Scientist: The target is a stress-response A/B barrel domain-containing protein from Thalassiosirophycidae, possibly just one domain of it: MATVVDHIVLLKVRPDATDEEIKRLFDGTANLKAIPGVISITIGATFVEPWMGDRRGGYTHALSCRLESKEALKLYQDHELHTKFKMDCIVPILEGPLLAVDYESVVVVAGDSK

The starting antibody Fv is: VH: QVQLVQSGAEVKKPGSSVKVSCKASGGTFSRSLVSWVRQAPGQGLEWMGWILPIRGTTNYAQKFQGRVIITADESSNTAYMELNSLKSEDTAVYYCAKAPPTSNPENPENAFIYLDIWGQGTMVTVSS VL: DIVLTQTPLSLPVSLGDQASISCRSSQSLPDDPEWLGLHWYLQKPGQSPKLLIYKIMLRASGVPDRFSGSGSGTDFTLKISRVEAEDLGVYFCSQANEDPRLTFGAGTKLELK

The two are predicted to dock like this:
Amino acid sequence: MATVVDHIVLLKVRPDATDEEIKRLFDGTANLKAIPGVISITIGATFVEPWMGDRRGGYTHALSCRLESKEALKLYQDHELHTKFKMDCIVPILEGPLLAVDYESVVVVAGDSK
Amino acid sequence: QVQLVQSGAEVKKPGSSVKVSCKASGGTFSRSLVSWVRQAPGQGLEWMGWILPIRGTTNYAQKFQGRVIITADESSNTAYMELNSLKSEDTAVYYCAKAPPTSNPENPENAFIYLDIWGQGTMVTVSS
Amino acid sequence: DIVLTQTPLSLPVSLGDQASISCRSSQSLPDDPEWLGLHWYLQKPGQSPKLLIYKIMLRASGVPDRFSGSGSGTDFTLKISRVEAEDLGVYFCSQANEDPRLTFGAGTKLELK
Repeated sequence: MATVVDHIVLLKVRPDATDEEIKRLFDGTANLKAIPGVISITIGATFVEPWMGDRRGGYTHALSCRLESKEALKLYQDHELHTKFKMDCIVPILEGPLLAVDYESVVVVAGDSK
Repeated sequence: QVQLVQSGAEVKKPGSSVKVSCKASGGTFSRSLVSWVRQAPGQGLEWMGWILPIRGTTNYAQKFQGRVIITADESSNTAYMELNSLKSEDTAVYYCAKAPPTSNPENPENAFIYLDIWGQGTMVTVSS
Repeated sequence: DIVLTQTPLSLPVSLGDQASISCRSSQSLPDDPEWLGLHWYLQKPGQSPKLLIYKIMLRASGVPDRFSGSGSGTDFTLKISRVEAEDLGVYFCSQANEDPRLTFGAGTKLELK
């Protein structure tokens, strides 16, 4: 079994952030996949359907980054592309402290995918 | 954009009370922390308290607890600060100022709080 | 409570000088490198304070790029690369951390020599 690291970030985007600012956040994430050791990265707005209670705690967006190792996570956090992403895309729209968690995951390989 | 316009200067006697108003125009007032900050002549800025108008929740600086009452009227977009038992030391310019709107009115203090819009100030003079 | 200590309290300059103003907190701010709760205000003579720098380093609308903010932990700095006459006044740092209390530094007066 392969062990990887998942880096999860929950964001409080300010309510008056513009569509352009949100687009920059989403588009800016694409540059992070070029960082060595990044396996995958996703970003999305949180949601509540009518059948759900709202348990979001005020977090509006989530970023999920899977990395090869704890060493890859350190390189990712220190990388100039990551620093630029934070400064250009996160800081301007962040209403309050983000929540970040890191954990080791056991990867169970699924069947073929397209 | 949002503007904050305060009521006019007041001259008060010791032991009396003053009530300063702060009217907002434009934008979302109800989801913004509205602070009152005073500045005695030649002195720095002193935070007195804030209100979140949509919830009516307040937080007062300990120095003013029991003497200050901060209220808001959402229908008129107006916040008020009342300071009781005035002393000569209360002579100051009183400012209202607001933070950006919050997405979390239950816990507005979980944001990075800064005051992006300030009123023009209201001079309150306490003298015999 | 957190106390913000600004140095210097008075900063005499000539126009065109660089200027640097320090704000030091009495306690460690959250051990979180993403904490952005230190802000700067400028009060020009006879005016209300106005937001200058927020989230440690972001310039408010209309603030020229000669102003920059930096810092972390307990030590924060505001720099002006070339002082102009319109920059004169009193600079205040501010924070609201852990408690809902908002505090200000005592101010730094930027004035002509």

Which site are we looking at?

Colleague: It combines helical residues K86, M87 and V91 to I93 with loop residues K12, R14 to D16, G57 to Y59 and L94 to L98. Target residues have no prefix, while H: and L: mark the antibody's heavy and light chains, each numbered sequentially. All structures and binding effects here are computed, and only experiments could confirm them.

Scientist: What does H:A111S do, in CDR-H3?

Colleague: The starting design has no reliable pose, so the alanine has no known partners. The mutation is predicted to be neutral. Adding a hydroxyl leaves the pose unsettled, and the start remains our working design.

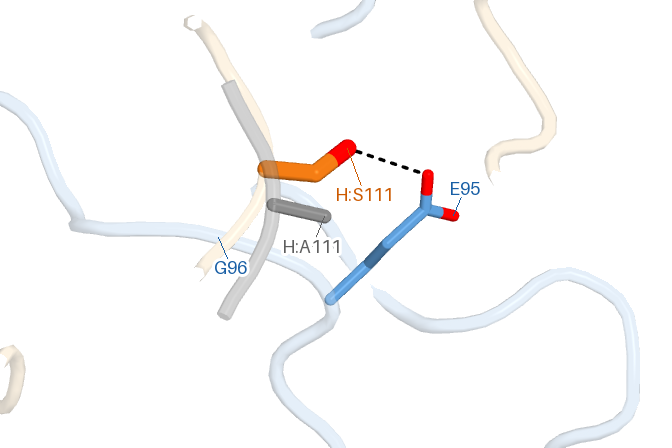
H:A111S near target E95 and G96, with the old side chain gray, the new one orange and target residues blue. Here and below, any dashes link polar atoms that lie close in one sampled model; the description keeps to bonds found in a majority of the models.

Scientist: How about H:S103D/L:L58F, in CDR-H3 and CDR-L2?

Colleague: Neither original residue can be placed against the target. The pair is predicted to weaken binding. The pose stays uncertain, so contacts offer no explanation.

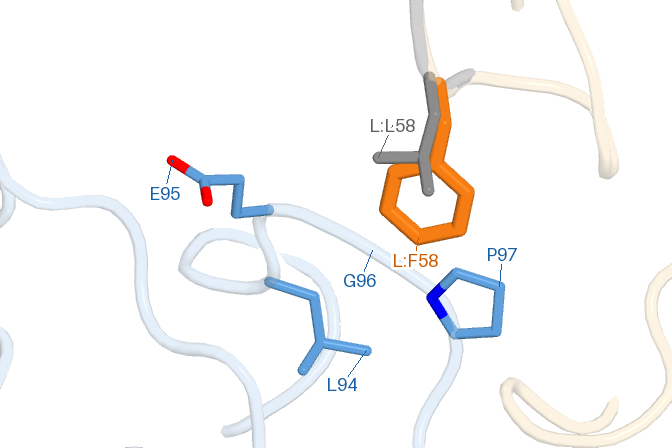
L:L58F with target L94, E95, G96 and P97, the old binder overlaid on the new pose.

Scientist: And H:S103E/L:D32F, which reaches into CDR-L1?

Colleague: Again, the old contacts are unknown. This round is predicted to be deleterious, with no dependable pose. Both rejected pairs put an acid at H:103, but either companion mutation could be responsible.

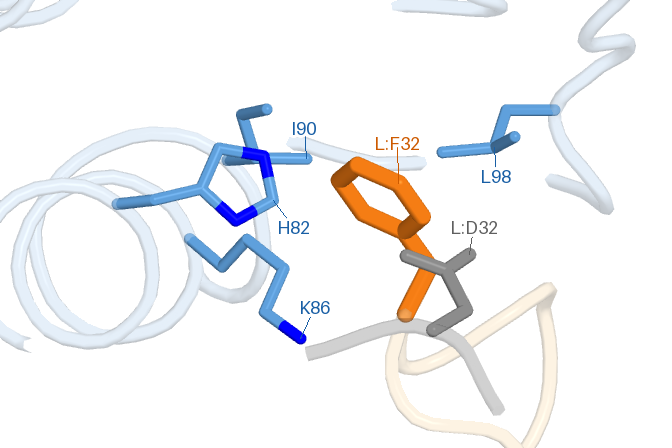
L:D32F with target H82, K86, I90 and L98, the old binder overlaid on the new pose.

Scientist: What happens with H:S32H/L:P30L, in the first CDR of each chain?

Colleague: We have no trustworthy contacts for the serine or proline. The modelled interaction gets stronger, and this becomes the working design. A pose now emerges, though neither new residue consistently touches the target. They may act through loop shape, since removing a proline frees the backbone.

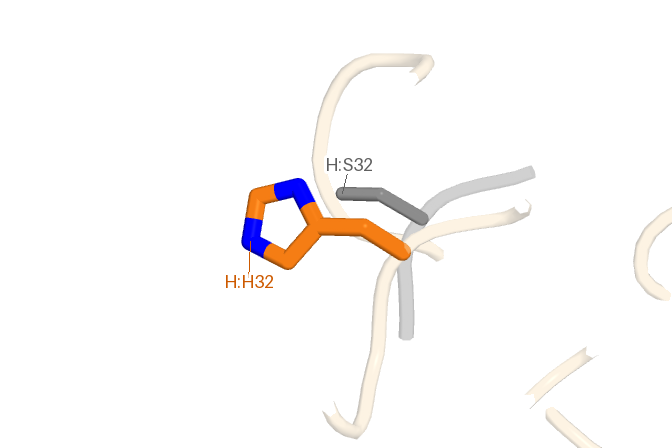
H:S32H, with no target residue near enough to draw.

Scientist: What about L:W35Q, in CDR-L1?

Colleague: The tryptophan has no lasting contact with the target. Replacing it is predicted to diminish binding. The glutamine hydrogen-bonds to the backbone of L98, but L:K55 loses its hydrogen bond to the backbone of P92. That may be a poor trade, and we keep the tryptophan.

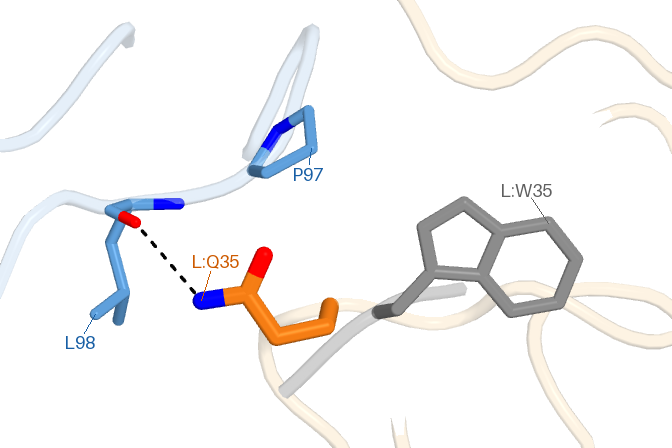
L:W35Q with target P97 and L98.

Scientist: Suppose it comes as part of L:P33M/L:W35Q/L:I56L?

Colleague: None of those old residues, in CDR-L1 and CDR-L2, holds a steady contact. The combination is predicted to strengthen binding greatly, and all of it carries forward. L:M33 lies against L94, P97 and L98, while L:Q35 and L:L56 have no stable partners. L:D32 takes over the salt bridge to K86 from L:E34, which also loses its packing on K86 and L98.

A flexible methionine covering a hydrophobic patch is a plausible reason, but this round cannot apportion credit. It does show that a mutation unfavorable alone can belong to a favorable combination.

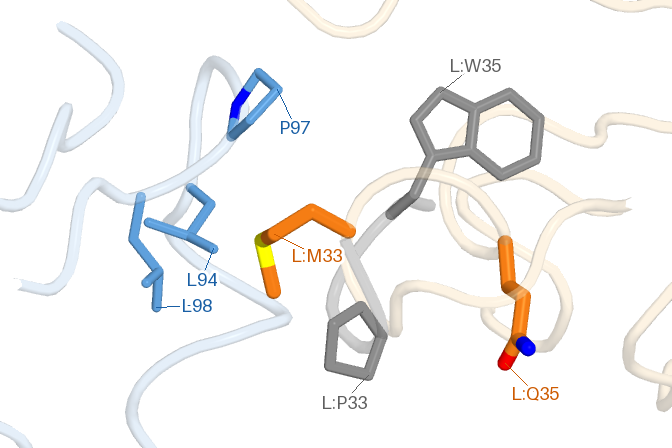
L:P33M/L:W35Q with target L94, P97 and L98, the old binder overlaid on the new pose.

Scientist: How does H:T102S/L:M57I fare?

Colleague: H:T102 in CDR-H3 hydrogen-bonds to E95, and L:M57 in CDR-L2 rests on M87. The modelled interaction gets weaker, so we drop the pair. The serine only grazes P15 and E95, the isoleucine hardly reaches M87, and the bond from L:K55 to P92 disappears. Threonine's methyl may help orient its hydroxyl, and isoleucine may be too short, so even conservative swaps can matter.

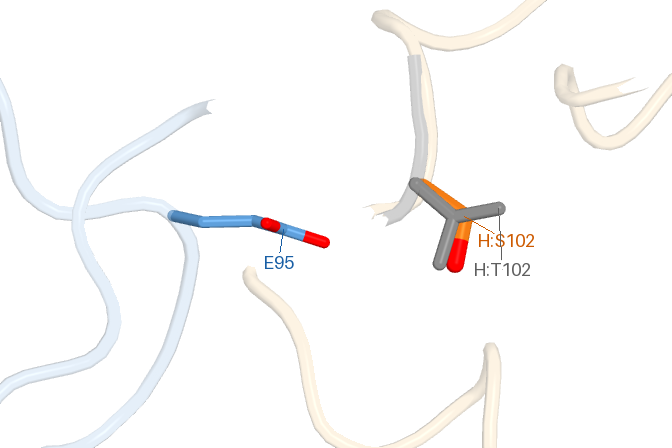
H:T102S with target E95.

Scientist: And H:P101M/H:A111N, both in CDR-H3?

Colleague: The proline sits against P15 and D16, and the alanine against E95. These mutations are predicted to be deleterious and are set aside. The methionine keeps only P15, while the asparagine still meets E95. The backbone of H:N110 loses its hydrogen bond to K12, and L:K55 gains packing on V91 but loses its bond to P92. Removing the rigid proline or crowding H:111 could be shifting the loop.

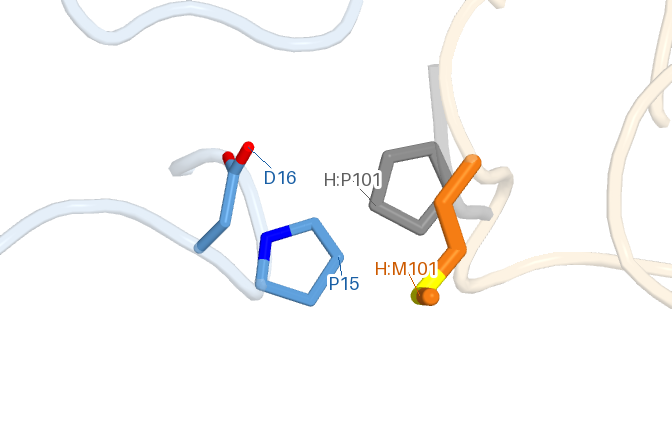
H:P101M with target P15 and D16.

Scientist: What does H:F112L/L:L36M/L:L58M do?

Colleague: H:F112 in CDR-H3 spreads across L94, E95, G96 and P97, and its backbone hydrogen-bonds to that of E95. L:L36 in CDR-L1 contacts V91, and L:L58 brushes V91 and P92. The set is predicted to diminish binding sharply, and we discard it. No reliable pose remains. Leucine probably cannot replace the ring's broad surface, although the methionines may contribute too.

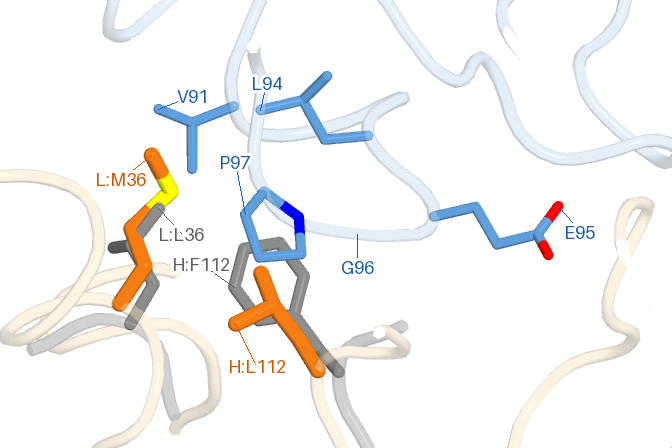
H:F112L/L:L36M with target V91, L94, E95, G96 and P97.

Scientist: What about H:A99L, at the base of CDR-H3?

Colleague: That alanine has no regular partner on the target. The mutation is predicted to be beneficial and joins the working design. The leucine makes no steady contact either, but L:K55 now packs against V91. The extra bulk may brace the loops from within, though the contacts do not establish that.

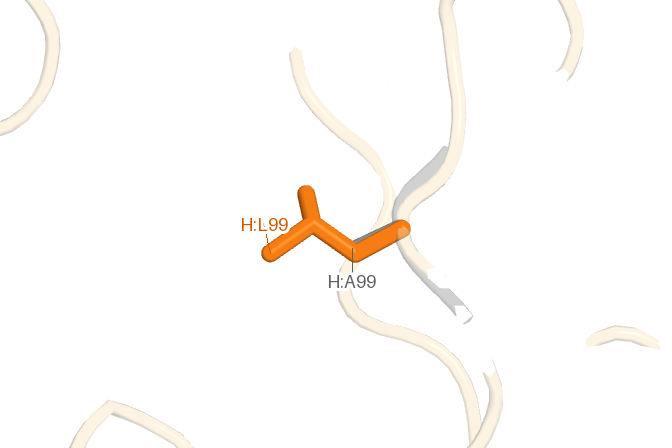
H:A99L, with no target residue near enough to draw.

Scientist: And the same swap further along, H:A111L?

Colleague: This alanine lies against E95. Leucine here is predicted to weaken binding, so alanine stays. It still touches E95, and the contacts reveal no clear cause. Space may be tight, which would fit the asparagine round and the neutral serine, although serine was judged without a settled pose.

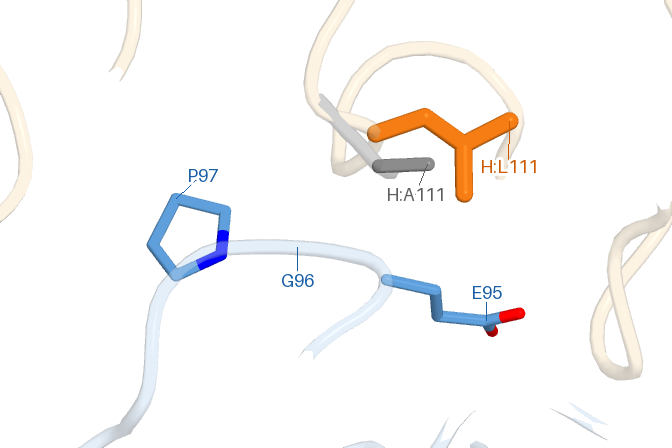
H:A111L with target E95, G96 and P97.

Scientist: How about H:S103Y/H:N110E?

Colleague: H:S103 touches P15 and hydrogen-bonds to E95 through both backbone and side chain. H:N110 bonds to K12 through its backbone. The modelled interaction gets much weaker, and neither mutation is kept. Tyrosine retains P15 and the backbone bond and reaches T60, but the side-chain bond to E95 is gone. Glutamate forms a salt bridge with K12 in place of the backbone bond.

An exposed salt bridge may not repay those losses. A small, uncharged hydroxyl beside E95 would also fit the earlier results with acids, though H:103 never changes alone.

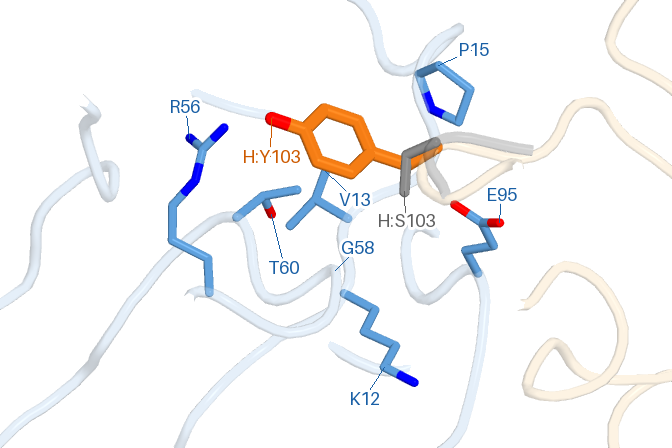
H:S103Y with target K12, V13, P15, R56, G58, T60 and E95.

Scientist: What happens with L:M57W/L:L58I?

Colleague: The methionine now covers M87 and V91, and the leucine meets V91. The pair is predicted to be neutral, leaving the working design unchanged. Tryptophan and isoleucine keep the same partners, so this helical surface seems to accept different hydrophobic shapes provided they reach it.

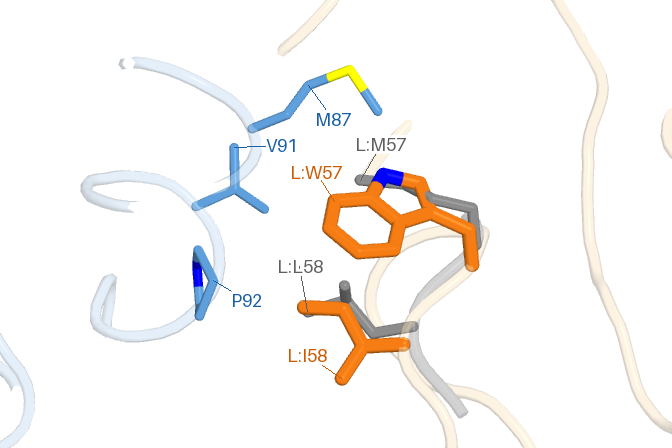
L:M57W/L:L58I with target M87, V91 and P92.

Scientist: And L:L29V/L:M33L/L:M57A?

Colleague: L:L29 in CDR-L1 has no consistent contact, L:M33 covers L94, P97 and L98, and L:M57 covers M87 and V91. This round is predicted to be strongly deleterious and is rejected. The valine and alanine have no steady partners, and L:L33 keeps only L98. In the heavy chain, H:P101 loses D16 and H:T102 loses its bond to E95. Shorter side chains probably uncover both hydrophobic patches and let the antibody shift.

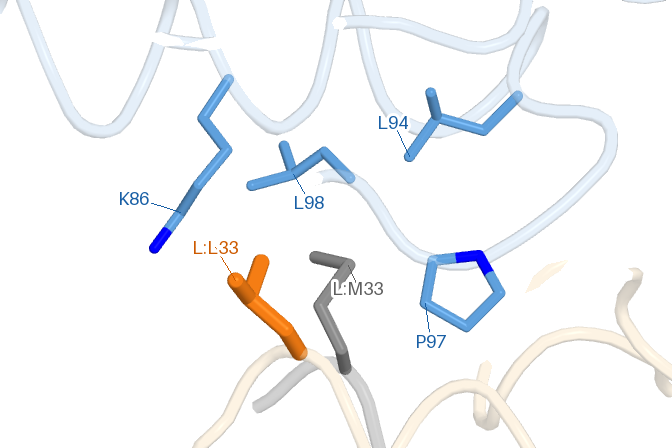
L:M33L with target K86, L94, P97 and L98.

Scientist: So which design is best overall?

Colleague: The one carrying H:S32H/H:A99L and L:P30L/L:P33M/L:W35Q/L:I56L. It is predicted to bind far better than the start, with a confidently modelled interface.

Its sequence is: VH: QVQLVQSGAEVKKPGSSVKVSCKASGGTFSRHLVSWVRQAPGQGLEWMGWILPIRGTTNYAQKFQGRVIITADESSNTAYMELNSLKSEDTAVYYCAKLPPTSNPENPENAFIYLDIWGQGTMVTVSS VL: DIVLTQTPLSLPVSLGDQASISCRSSQSLLDDMEQLGLHWYLQKPGQSPKLLIYKLMLRASGVPDRFSGSGSGTDFTLKISRVEAEDLGVYFCSQANEDPRLTFGAGTKLELK

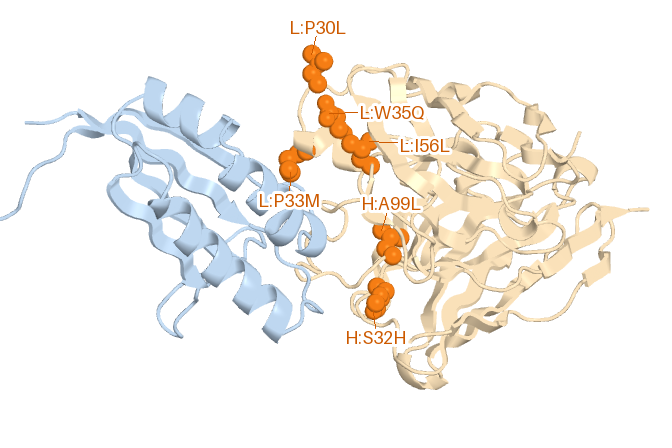
The whole final complex, with the target pale blue, the binder pale orange and side chains that differ from the start as orange spheres.

Scientist: What does this target want from a binder?

Colleague: The predictions favor hydrogen bonds around E95, flanked by hydrophobic cover. In CDR-H3, that means hydroxyls at H:T102 and H:S103, a small residue at H:111 and the H:F112 ring across L94 to P97. H:P101 meets P15 and D16, and the H:N110 backbone binds K12.

On the light chain, they favor long hydrophobic side chains at L:33, over L94, P97 and L98, and at L:57, over M87 and V91, with aliphatic support from L:36 and L:58. L:D32 pairs with K86, and L:K55 bonds to the backbone of V91, P92 and L94 despite the like charge of R14 nearby. Positions without steady contacts, such as H:99, can also help.

They disfavor enlarging H:111 to leucine and, with the caveat that these changes come in groups, shortening the methionines, removing the H:112 ring or giving up the hydrogen bonds to E95 for bulk or charge.